Client: The target is the DNA transformation protein TfoX from Pseudomonadota, and the site is a surface of strands and adjoining loops. The binder is an antibody Fv, numbered sequentially along each chain.

Target: MVSEYIEYLKEAFAEFGEIRARKMFGGYGLYHDDVMIGLVAEDTLYLKVDSETVSCFEERGLSQFMYPKGQKMVGMSYYQAPEEALEDPSEMCHWATLAYGAALRSRQ

Starting design: VH: QVQLQESGPGLVKPSQTLSLTCSFSGFSEIPPFSGWGWIRQPSGKGLEWLAYILYNGKTYYNPSLKSRLTISKDTSKNQVSLKITSVTAADTAVYFCARYIEFAFRYWGQGTLVTVSS VL: DIQMTQSTSSLSASVGDRVTITCRASQRIYGNVAWYQQKPGKAVKLLIYYASSLQSGVPSRFSGSGSGTDYTLTISSLQQEDFATYFCQQLYSDALTFGQGTKLEIK

Here is the predicted structure of the unmutated complex.
């Protein structure tokens, strides 16, 4: 069963393009053109970043996706989407384009 | 190169606890929602999923066996372990560990035979 | 639990034949199905994930299709090395399940 949050996200991404949420253990992967550009865990959207884009997220104080590894927390290359992206499709288009670029570069 | 190798006791007596270890290597980053699982196959029979441990430590168990299973991960040793309590002859099988990444168990060990016999 | 049923337990075919193996889920699984090949004495090998995506290194004669509850694995031109047992698996629910397996025998 697809969550209400996932259905909301499809509308938030409308100006960027089609996204597909695919269920995995622990959440959803968000895909554009069969490329994973983000993830959803516990109804929170995280977008793919890399060395070229991560400063845009850090400057806004956005949280990195973290997981426990032994007794320490380790980050992945995904950062929480800014609230304005969730509320405004034109803002999401900007942030999703950054995520898509980062995802494509990571596949090279 | 991705490698998984099971290690187990070979022979276990009924009512004892079966302990298995999977050593893994060849992974540079942990993809989101990835994990490790155990699957078994009795001789001449099909595959039976036992347990799965997610990258963040969350565990999932086959409901029919849940009370007897414990899966754990030792990140310092790159190992995943499975314990099965109160074994019987029905637990005789080849035991596989496997690496879950995006929609499938993409890498499997060669398997280790465990026989439960008096 | 979601049951996965492979209605054919074994089948025989000749080299060059088109072979189709089917798998039915007891409920919708939204394409979250994988297909595996098992040969005697060898590790289990992933062929297809997410219903139709071909795993890297798997020959293009293997393909997957289906939706809803009905999924298939197809070998377009059977080769001698395809003698094996084939399993489907659903990965949609938290309690993963395999089909019973289909043993493919080469004449």
């Amino acid at each position: 069963m697809v969550s209400e949050y996932i259905e909301y996200l499809k509308e938030a991404f409308a100006e960027f393009g089609e996204i597909r949420a695919r269920k995995m253990f622990g959440g959803y992967g968000l895909y554009h053109d069969d490329v994973m550009i983000g993830l959803v865990a516990e109804d929170t959207l995280y977008l793919k970043v890399d060395s070229e884009t991560v400063s845009c997220f850090e400057e806004r104080g956005l949280s990195q996706f973290m997981y426990p590894k032994g007794q320490k927390m380790v980050g992945m290359s995904y950062y929480q989407a800014p609230e304005e992206a969730l509320e405004d499709p034109s803002e999401m288009c900007h942030w999703a384009t950054l995520a898509y670029g980062a995802a494509l570069r990571s596949r090279q | 190169q991705v490698q998984l190798q099971e290690s187990g006791p070979g022979l276990v007596k009924p009512s004892q606890t079966l302990s298995l270890t999977c050593s893994f290597s060849g992974f540079s980053e942990i993809p989101p929602f990835s994990g490790w699982g155990w699957i078994r196959q009795p001789s001449g029979k099909g595959l039976e999923w036992l347990a799965y441990i997610l990258y963040n430590g969350k565990t999932y168990y086959n409901p029919s066996l849940k009370s007897r299973l414990t899966i754990s991960k030792d990140t310092s040793k790159n190992q995943v372990s499975l314990k099965i309590t109160s074994v019987t002859a029905a637990d005789t099988a080849v035991y596989f560990c496997a690496r879950y990444i995006e929609f499938a168990f993409r890498y499997w060990g060669q398997g280790t035979l465990v026989t439960v016999s008096s | 639990d979601i049951q996965m049923t492979q209605s054919t337990s074994s089948l025989s075919a000749s080299v060059g034949d088109r072979v189709t193996i089917t798998c039915r889920a007891s409920q919708r699984i939204y394409g979250n199905v994988a297909w595996y090949q098992q040969k005697p004495g060898k590790a289990v090998k992933l062929l297809i994930y997410y219903a139709s995506s071909l795993q890297s290194g798997v020959p293009s004669r293997f393909s997957g299709s289906g939706s809803g509850t009905d999924y298939t694995l197809t070998i377009s031109s059977l080769q001698q090395e395809d003698f094996a047992t084939y399993f489907c698996q659903q990965l949609y629910s938290d309690a993963l399940t395999f089909g019973q397996g289909t043993k493919l025998e080469i004449k």

Consultant: All structures and binding effects here are model predictions, so experiments might show something different.

Client: Take heavy-chain p.Leu54Lys with light-chain p.Tyr92Lys. The leucine rests against target Phe25, and the tyrosine hydrogen-bonds to target Met1 and Lys23. Is predicted binding up, down, or flat against the start?

Consultant: Far down. No reliable pose emerges, so new contacts are unknown. Lysine may be a poor neighbour for a nonpolar ring or another lysine, but neither mutation is isolated.

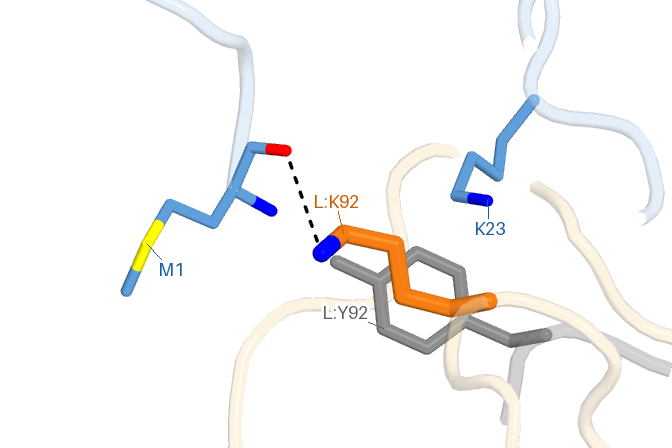
Light-chain p.Tyr92Lys is shown with the old side chain gray, the new one orange, and target Met1 and Lys23 blue. These views use one predicted model apiece and draw its polar contacts as dashes; the text goes by what most predictions agree on, which may be fewer bonds.

Client: Next come heavy-chain p.Tyr55Trp and light-chain p.Asp94Asn. The tyrosine contacts target Phe65, Tyr67 and Met76, while the aspartate grazes target Phe25. True or false: this design is predicted to outperform the start.

Consultant: False, it is expected to underperform badly, with no trustworthy placement on the target. Tryptophan may be too bulky here, though there are no contacts to confirm that.

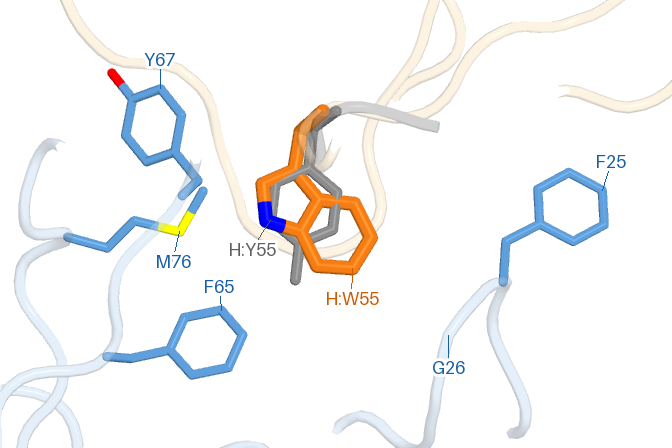
Heavy-chain p.Tyr55Trp is shown with target Phe65, Tyr67 and Met76.

Client: Consider heavy-chain p.Pro32Tyr and p.Leu54Tyr. The proline nestles against target Leu39, Met76 and Tyr78, and the leucine against target Phe25. Does modelled binding match, exceed, or fall short of the start's?

Consultant: It falls far short, and the pose is uncertain. Large rings may not fit where the smaller nonpolar side chains sit.

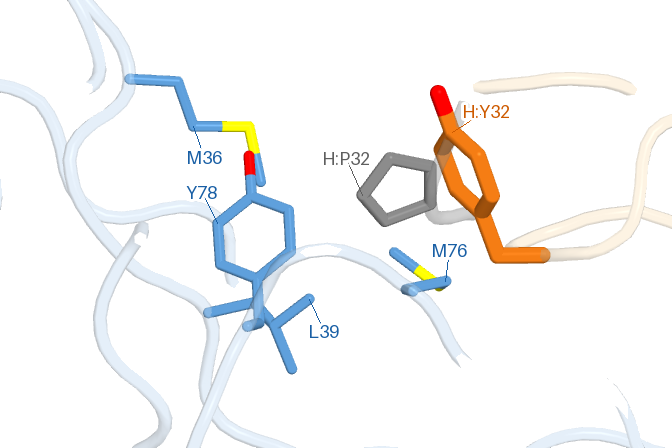
Heavy-chain p.Pro32Tyr appears with target Met36, Leu39, Met76 and Tyr78.

Client: Heavy-chain p.Ile30Asp and p.Tyr55Ile replace residues that both touch target Tyr67 and Met76, the tyrosine also reaching Phe65. Does this design gain or lose predicted affinity?

Consultant: It gains, becoming the best design so far. Heavy-chain Asp30 hydrogen-bonds to target Tyr67 and forms a salt bridge with target Lys69, while heavy-chain Ile55 stays against that tyrosine. An acid in CDR-H1 plausibly suits this lysine-bearing edge, though either mutation could contribute.

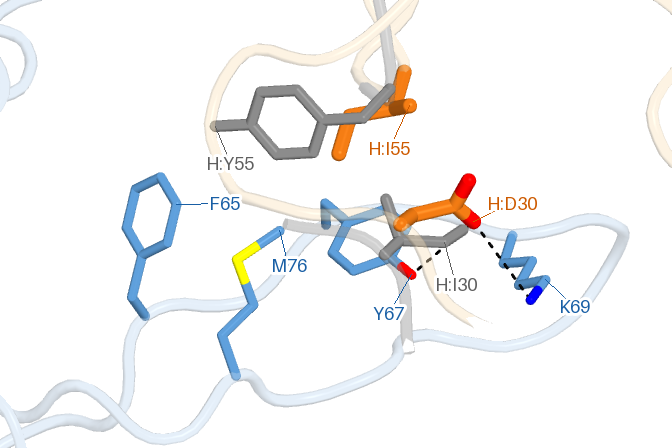
Heavy-chain p.Tyr55Ile and p.Ile30Asp are shown with target Phe65, Tyr67, Lys69 and Met76.

Client: Imagine adding heavy-chain p.Phe33His and p.Tyr100Trp. The phenylalanine lies against target Met24 through Gly27, Leu39 and Ala41, and the tyrosine against target Phe25. How does computed affinity compare?

Consultant: It is much lower. The histidine hydrogen-bonds to the backbone of target Phe25 and Val40 but leaves Leu39 and Ala41, while the tryptophan still meets target Phe25. The pose shifts, and light-chain hydrogen bonds to target Lys23 disappear. A polar ring may suit this nonpolar pocket poorly.

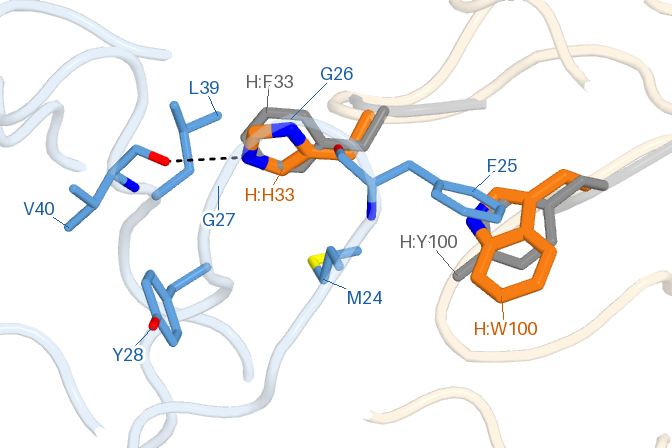
Heavy-chain p.Phe33His and p.Tyr100Trp appear with target Met24 through Tyr28, Leu39 and Val40.

Client: Heavy-chain p.Asp30Ile removes the partner of target Tyr67 and Lys69, and heavy-chain p.Phe33Met replaces the ring in that pocket. Is this pair predicted to improve on the best design so far?

Consultant: No, it is a large setback. The isoleucine touches target Tyr67 and Met76 without the polar bonds. The methionine keeps most of the pocket but misses target Phe25 and Ala41. Losing the acid is a plausible cause.

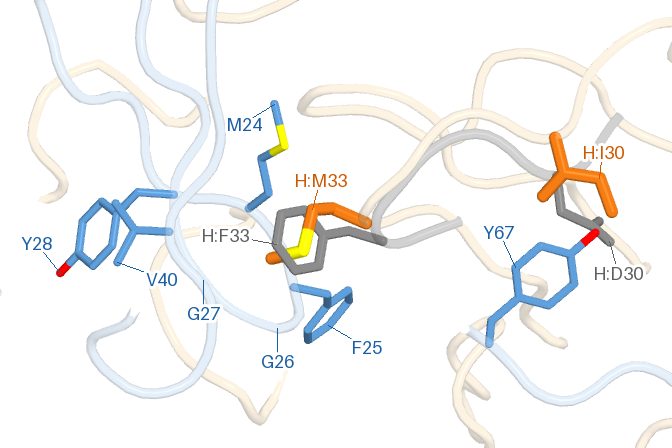
Heavy-chain p.Phe33Met and p.Asp30Ile are shown with target Met24 through Tyr28, Val40 and Tyr67.

Client: Heavy-chain p.Ser34Asp and light-chain p.Val33Leu change residues with no consistent target contact. Is predicted binding up, down, or flat?

Consultant: Sharply down. Neither new residue engages the target, yet light-chain Asn32 and Tyr92 lose hydrogen bonds to target Lys23. The effect seems indirect, perhaps through loop shape.

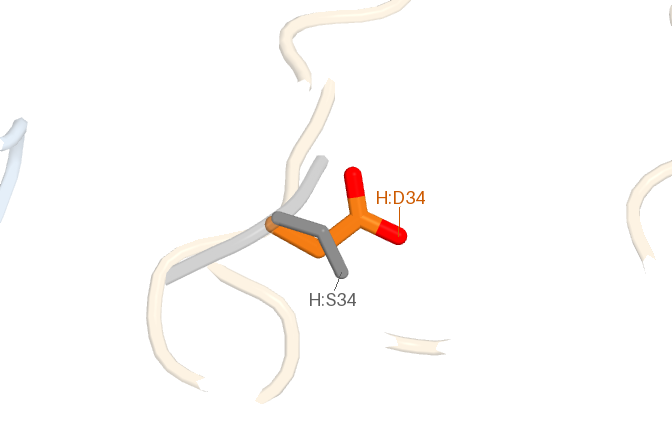
Heavy-chain p.Ser34Asp is shown with no target residue near enough to draw.

Client: Now heavy-chain p.Pro31Leu and p.Tyr100His. The proline brushes target Met76, and the tyrosine, in CDR-H3, contacts target Phe25. True or false: this is expected to outperform the best design so far.

Consultant: True, and both mutations carry forward. Their own contacts stay the same, but heavy-chain Glu29 takes over the bonds to target Tyr67 and Lys69, while heavy-chain Asp30 pairs with target Lys48. Removing proline may let CDR-H1 settle so that both acids find lysines.

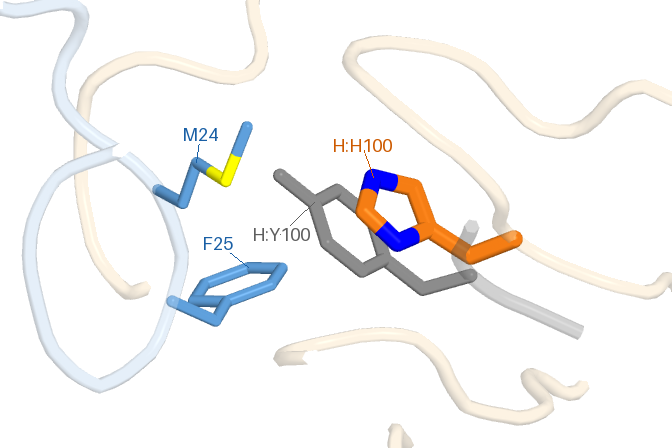
Heavy-chain p.Tyr100His appears with target Met24 and Phe25.

Client: Light-chain p.Tyr30Asp and p.Leu91Asp replace residues that make no lasting contact. Does modelled binding match, exceed, or fall short of the best design so far?

Consultant: It exceeds it, so both are kept. Light-chain Asp30 skims target Ala21, light-chain Asp91 meets target Phe25, and light-chain Asn32 regains a hydrogen bond to the target Lys23 backbone that the previous design lacks. Negative charge may complement target Arg22 and Lys23, although no new salt bridge appears.

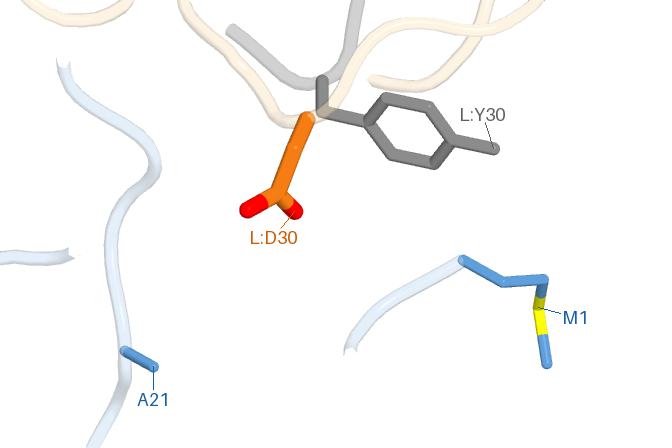
Light-chain p.Tyr30Asp is shown with target Met1 and Ala21.

Client: Heavy-chain p.Phe33Leu changes the pocket ring, and light-chain p.Leu96Trp changes a neighbour of target Phe25. Is predicted affinity gained or lost?

Consultant: Lost, by a wide margin. Heavy-chain Leu33 no longer reaches target Phe25, Leu39 or Ala41. The tryptophan holds target Phe25, but light-chain Asp91 loses it. An underfilled pocket or crowding in CDR-L3 could outweigh a new salt bridge from light-chain Asp94 to target Lys23.

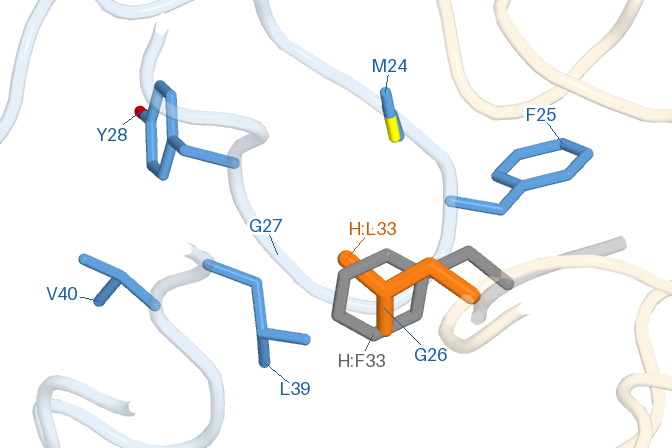
Heavy-chain p.Phe33Leu appears with target Met24 through Tyr28, Leu39 and Val40.

Client: Picture the best design so far with heavy-chain p.Pro32Ser and light-chain p.Ser93Ile. The proline sits against target Leu39, Met76 and Tyr78, and the light-chain serine grazes target Phe25. How does expected affinity compare?

Consultant: It is much lower. Heavy-chain Ser32 only brushes the proline's patch, the isoleucine finds no steady partner, and heavy-chain Phe33 slips off target Phe25. Proline probably supplies both a snug nonpolar surface and loop rigidity.

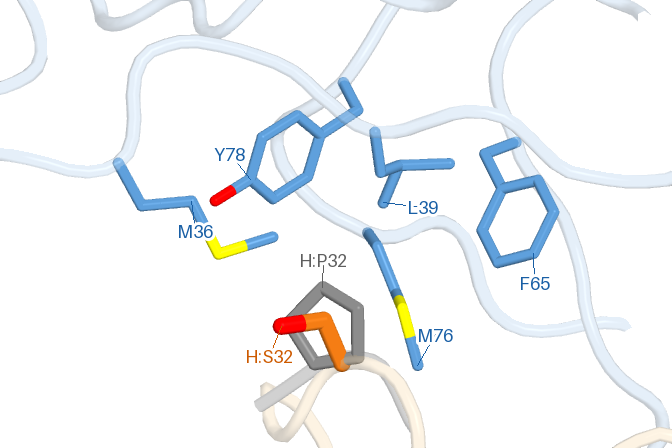
Heavy-chain p.Pro32Ser is shown with target Met36, Leu39, Met76 and Tyr78.

Client: Take heavy-chain p.Asp30Thr and p.Leu31Asp. The existing aspartate pairs with target Lys48, hydrogen-bonds to target Ser77 and contacts target Met76, which the leucine just reaches. Is the swap a predicted improvement?

Consultant: No, a major setback. Both new residues merely skim target Met76. Moving the acid along by one position apparently cannot replace its bonds to target Lys48 and Ser77.

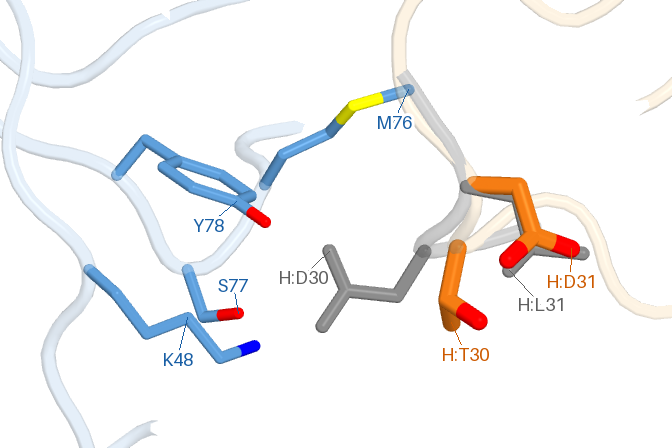
Heavy-chain p.Asp30Thr and p.Leu31Asp appear with target Lys48, Met76, Ser77 and Tyr78.

Client: Next are heavy-chain p.Phe103Trp and light-chain p.Asp30Phe. The heavy-chain phenylalanine lies against target Arg22, Met24 and Tyr31, and the aspartate grazes target Ala21. Is computed binding up, down, or flat?

Consultant: Far down, although tryptophan keeps those contacts and adds a hydrogen bond to the target Lys23 backbone. Light-chain Phe30 brushes target Met1, and heavy-chain Asn56 and Thr75 lose target Pro68 and Lys69, respectively. Added bulk or lost charge may matter, but the contacts give no clear explanation.

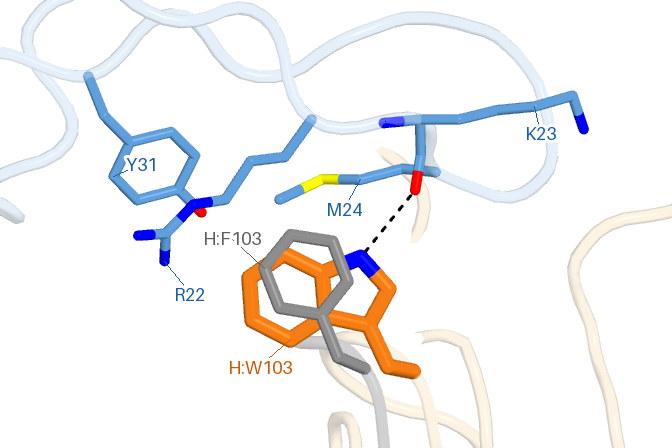
Heavy-chain p.Phe103Trp is shown with target Arg22, Lys23, Met24 and Tyr31.

Client: Heavy-chain p.Phe33Met now comes with heavy-chain p.Asn56Ile. The phenylalanine fills its pocket, and the asparagine touches target Pro68. True or false: this is predicted to outperform the best design so far.

Consultant: False, they roughly tie, and neither mutation is kept. The methionine holds target Met24, Gly26, Gly27 and Leu39, the isoleucine meets target Phe65, and heavy-chain Tyr60 hydrogen-bonds to the target Gly26 backbone. Flexible, nonpolar methionine may be an adequate substitute, or the added contacts may offset its cost.

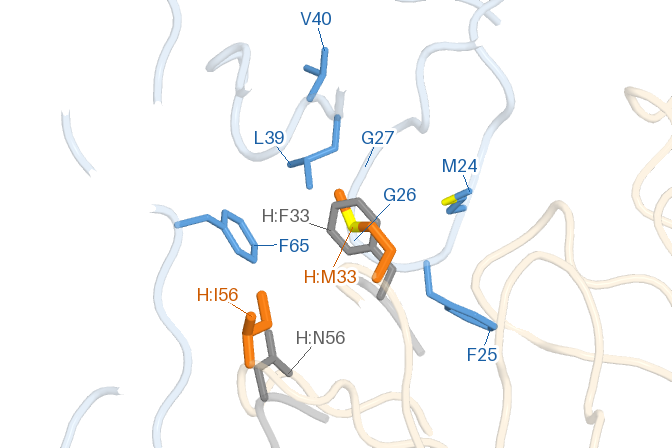
Heavy-chain p.Phe33Met and p.Asn56Ile appear with target Met24 through Gly27, Leu39 and Phe65.

Client: Heavy-chain p.Asp30Glu lengthens the partner of target Lys48 and Ser77, and heavy-chain p.Phe33Tyr adds a hydroxyl to the pocket ring. Does predicted binding match, exceed, or fall short of the best design so far?

Consultant: It falls far short. The glutamate only grazes target Ser77, with no salt bridge. The tyrosine hydrogen-bonds to the target Val40 backbone but loses target Leu39 and Ala41. Both positions may depend on exact fit, so even conservative mutations could be costly.

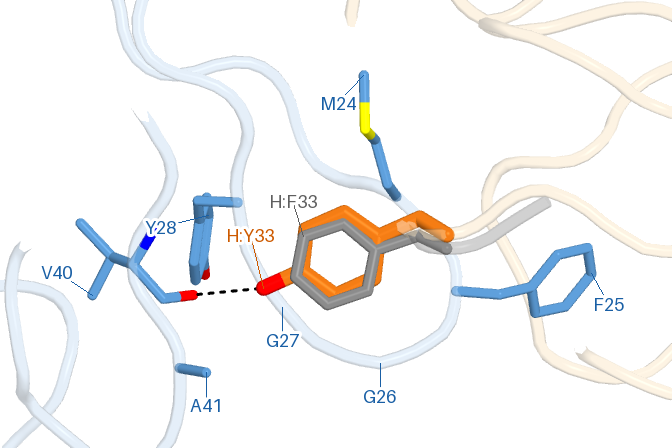
Heavy-chain p.Phe33Tyr is shown with target Met24 through Tyr28, Val40 and Ala41.

Client: Consider light-chain p.Asp94Val and p.Leu96Met. The aspartate brushes target Phe25, and the leucine rests against it. Is modelled affinity gained or lost?

Consultant: Neither, so the best design so far stands. Both new side chains contact target Phe25, but heavy-chain Tyr60 and light-chain Asp91 lose it, and light-chain Asn32 loses its bond to target Lys23. The changes seem to cancel.

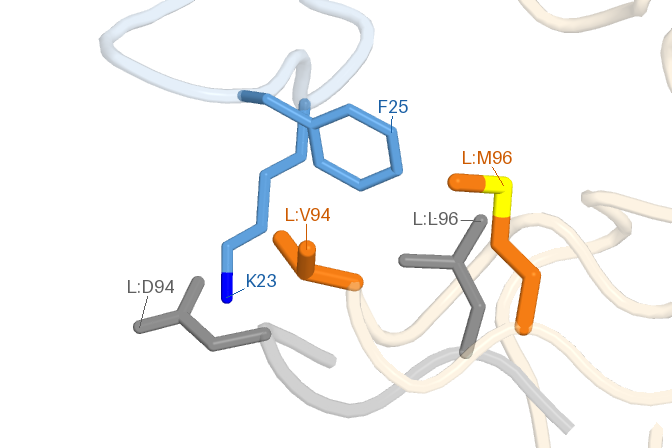
Light-chain p.Leu96Met and p.Asp94Val appear with target Lys23 and Phe25.

Client: Which design is best overall?

Consultant: The one carrying heavy-chain p.Ile30Asp, p.Pro31Leu, p.Tyr55Ile and p.Tyr100His with light-chain p.Tyr30Asp and p.Leu91Asp. It is predicted to bind far better than the start, with a confidently modelled interface.

Final design: VH: QVQLQESGPGLVKPSQTLSLTCSFSGFSEDLPFSGWGWIRQPSGKGLEWLAYILINGKTYYNPSLKSRLTISKDTSKNQVSLKITSVTAADTAVYFCARHIEFAFRYWGQGTLVTVSS VL: DIQMTQSTSSLSASVGDRVTITCRASQRIDGNVAWYQQKPGKAVKLLIYYASSLQSGVPSRFSGSGSGTDYTLTISSLQQEDFATYFCQQDYSDALTFGQGTKLEIK

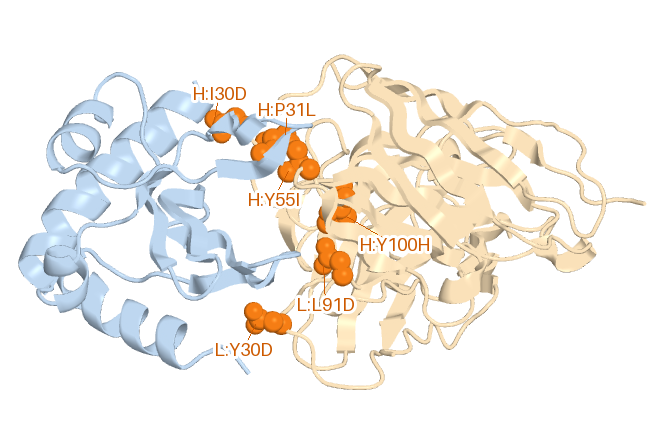
The final complex is shown with the target pale blue, the binder pale orange, and side chains that differ from the start as orange spheres.

Client: What does this target want from a binder?

Consultant: The mutations come in pairs, so single-position preferences are inferences. In heavy-chain CDR-H1, the predictions favor Glu29 and the shorter Asp30 as partners for target Lys69 and Lys48, compact Pro32, and a nonpolar residue at 33 that reaches target Leu39. Phenylalanine serves there, and methionine may too.

They also favor surrounding target Phe25 with aromatic and aliphatic side chains, including heavy-chain Tyr52, Leu54 and Tyr60 and light-chain Leu96. Heavy-chain Ile55 covers target Tyr67 and Met76, and heavy-chain Glu102 and Phe103 hold target Tyr31. Light-chain Asn32 and Tyr92 hydrogen-bond to target Lys23, and acids at light-chain 30 and 91 are favored together.

The predictions argue against moving or lengthening heavy-chain Asp30, replacing heavy-chain Pro32 or Leu54, or putting a polar ring or leucine at heavy-chain 33. Every design that adds tryptophan fares much worse, and an extra hydrogen bond does not appear to repay lost nonpolar fit.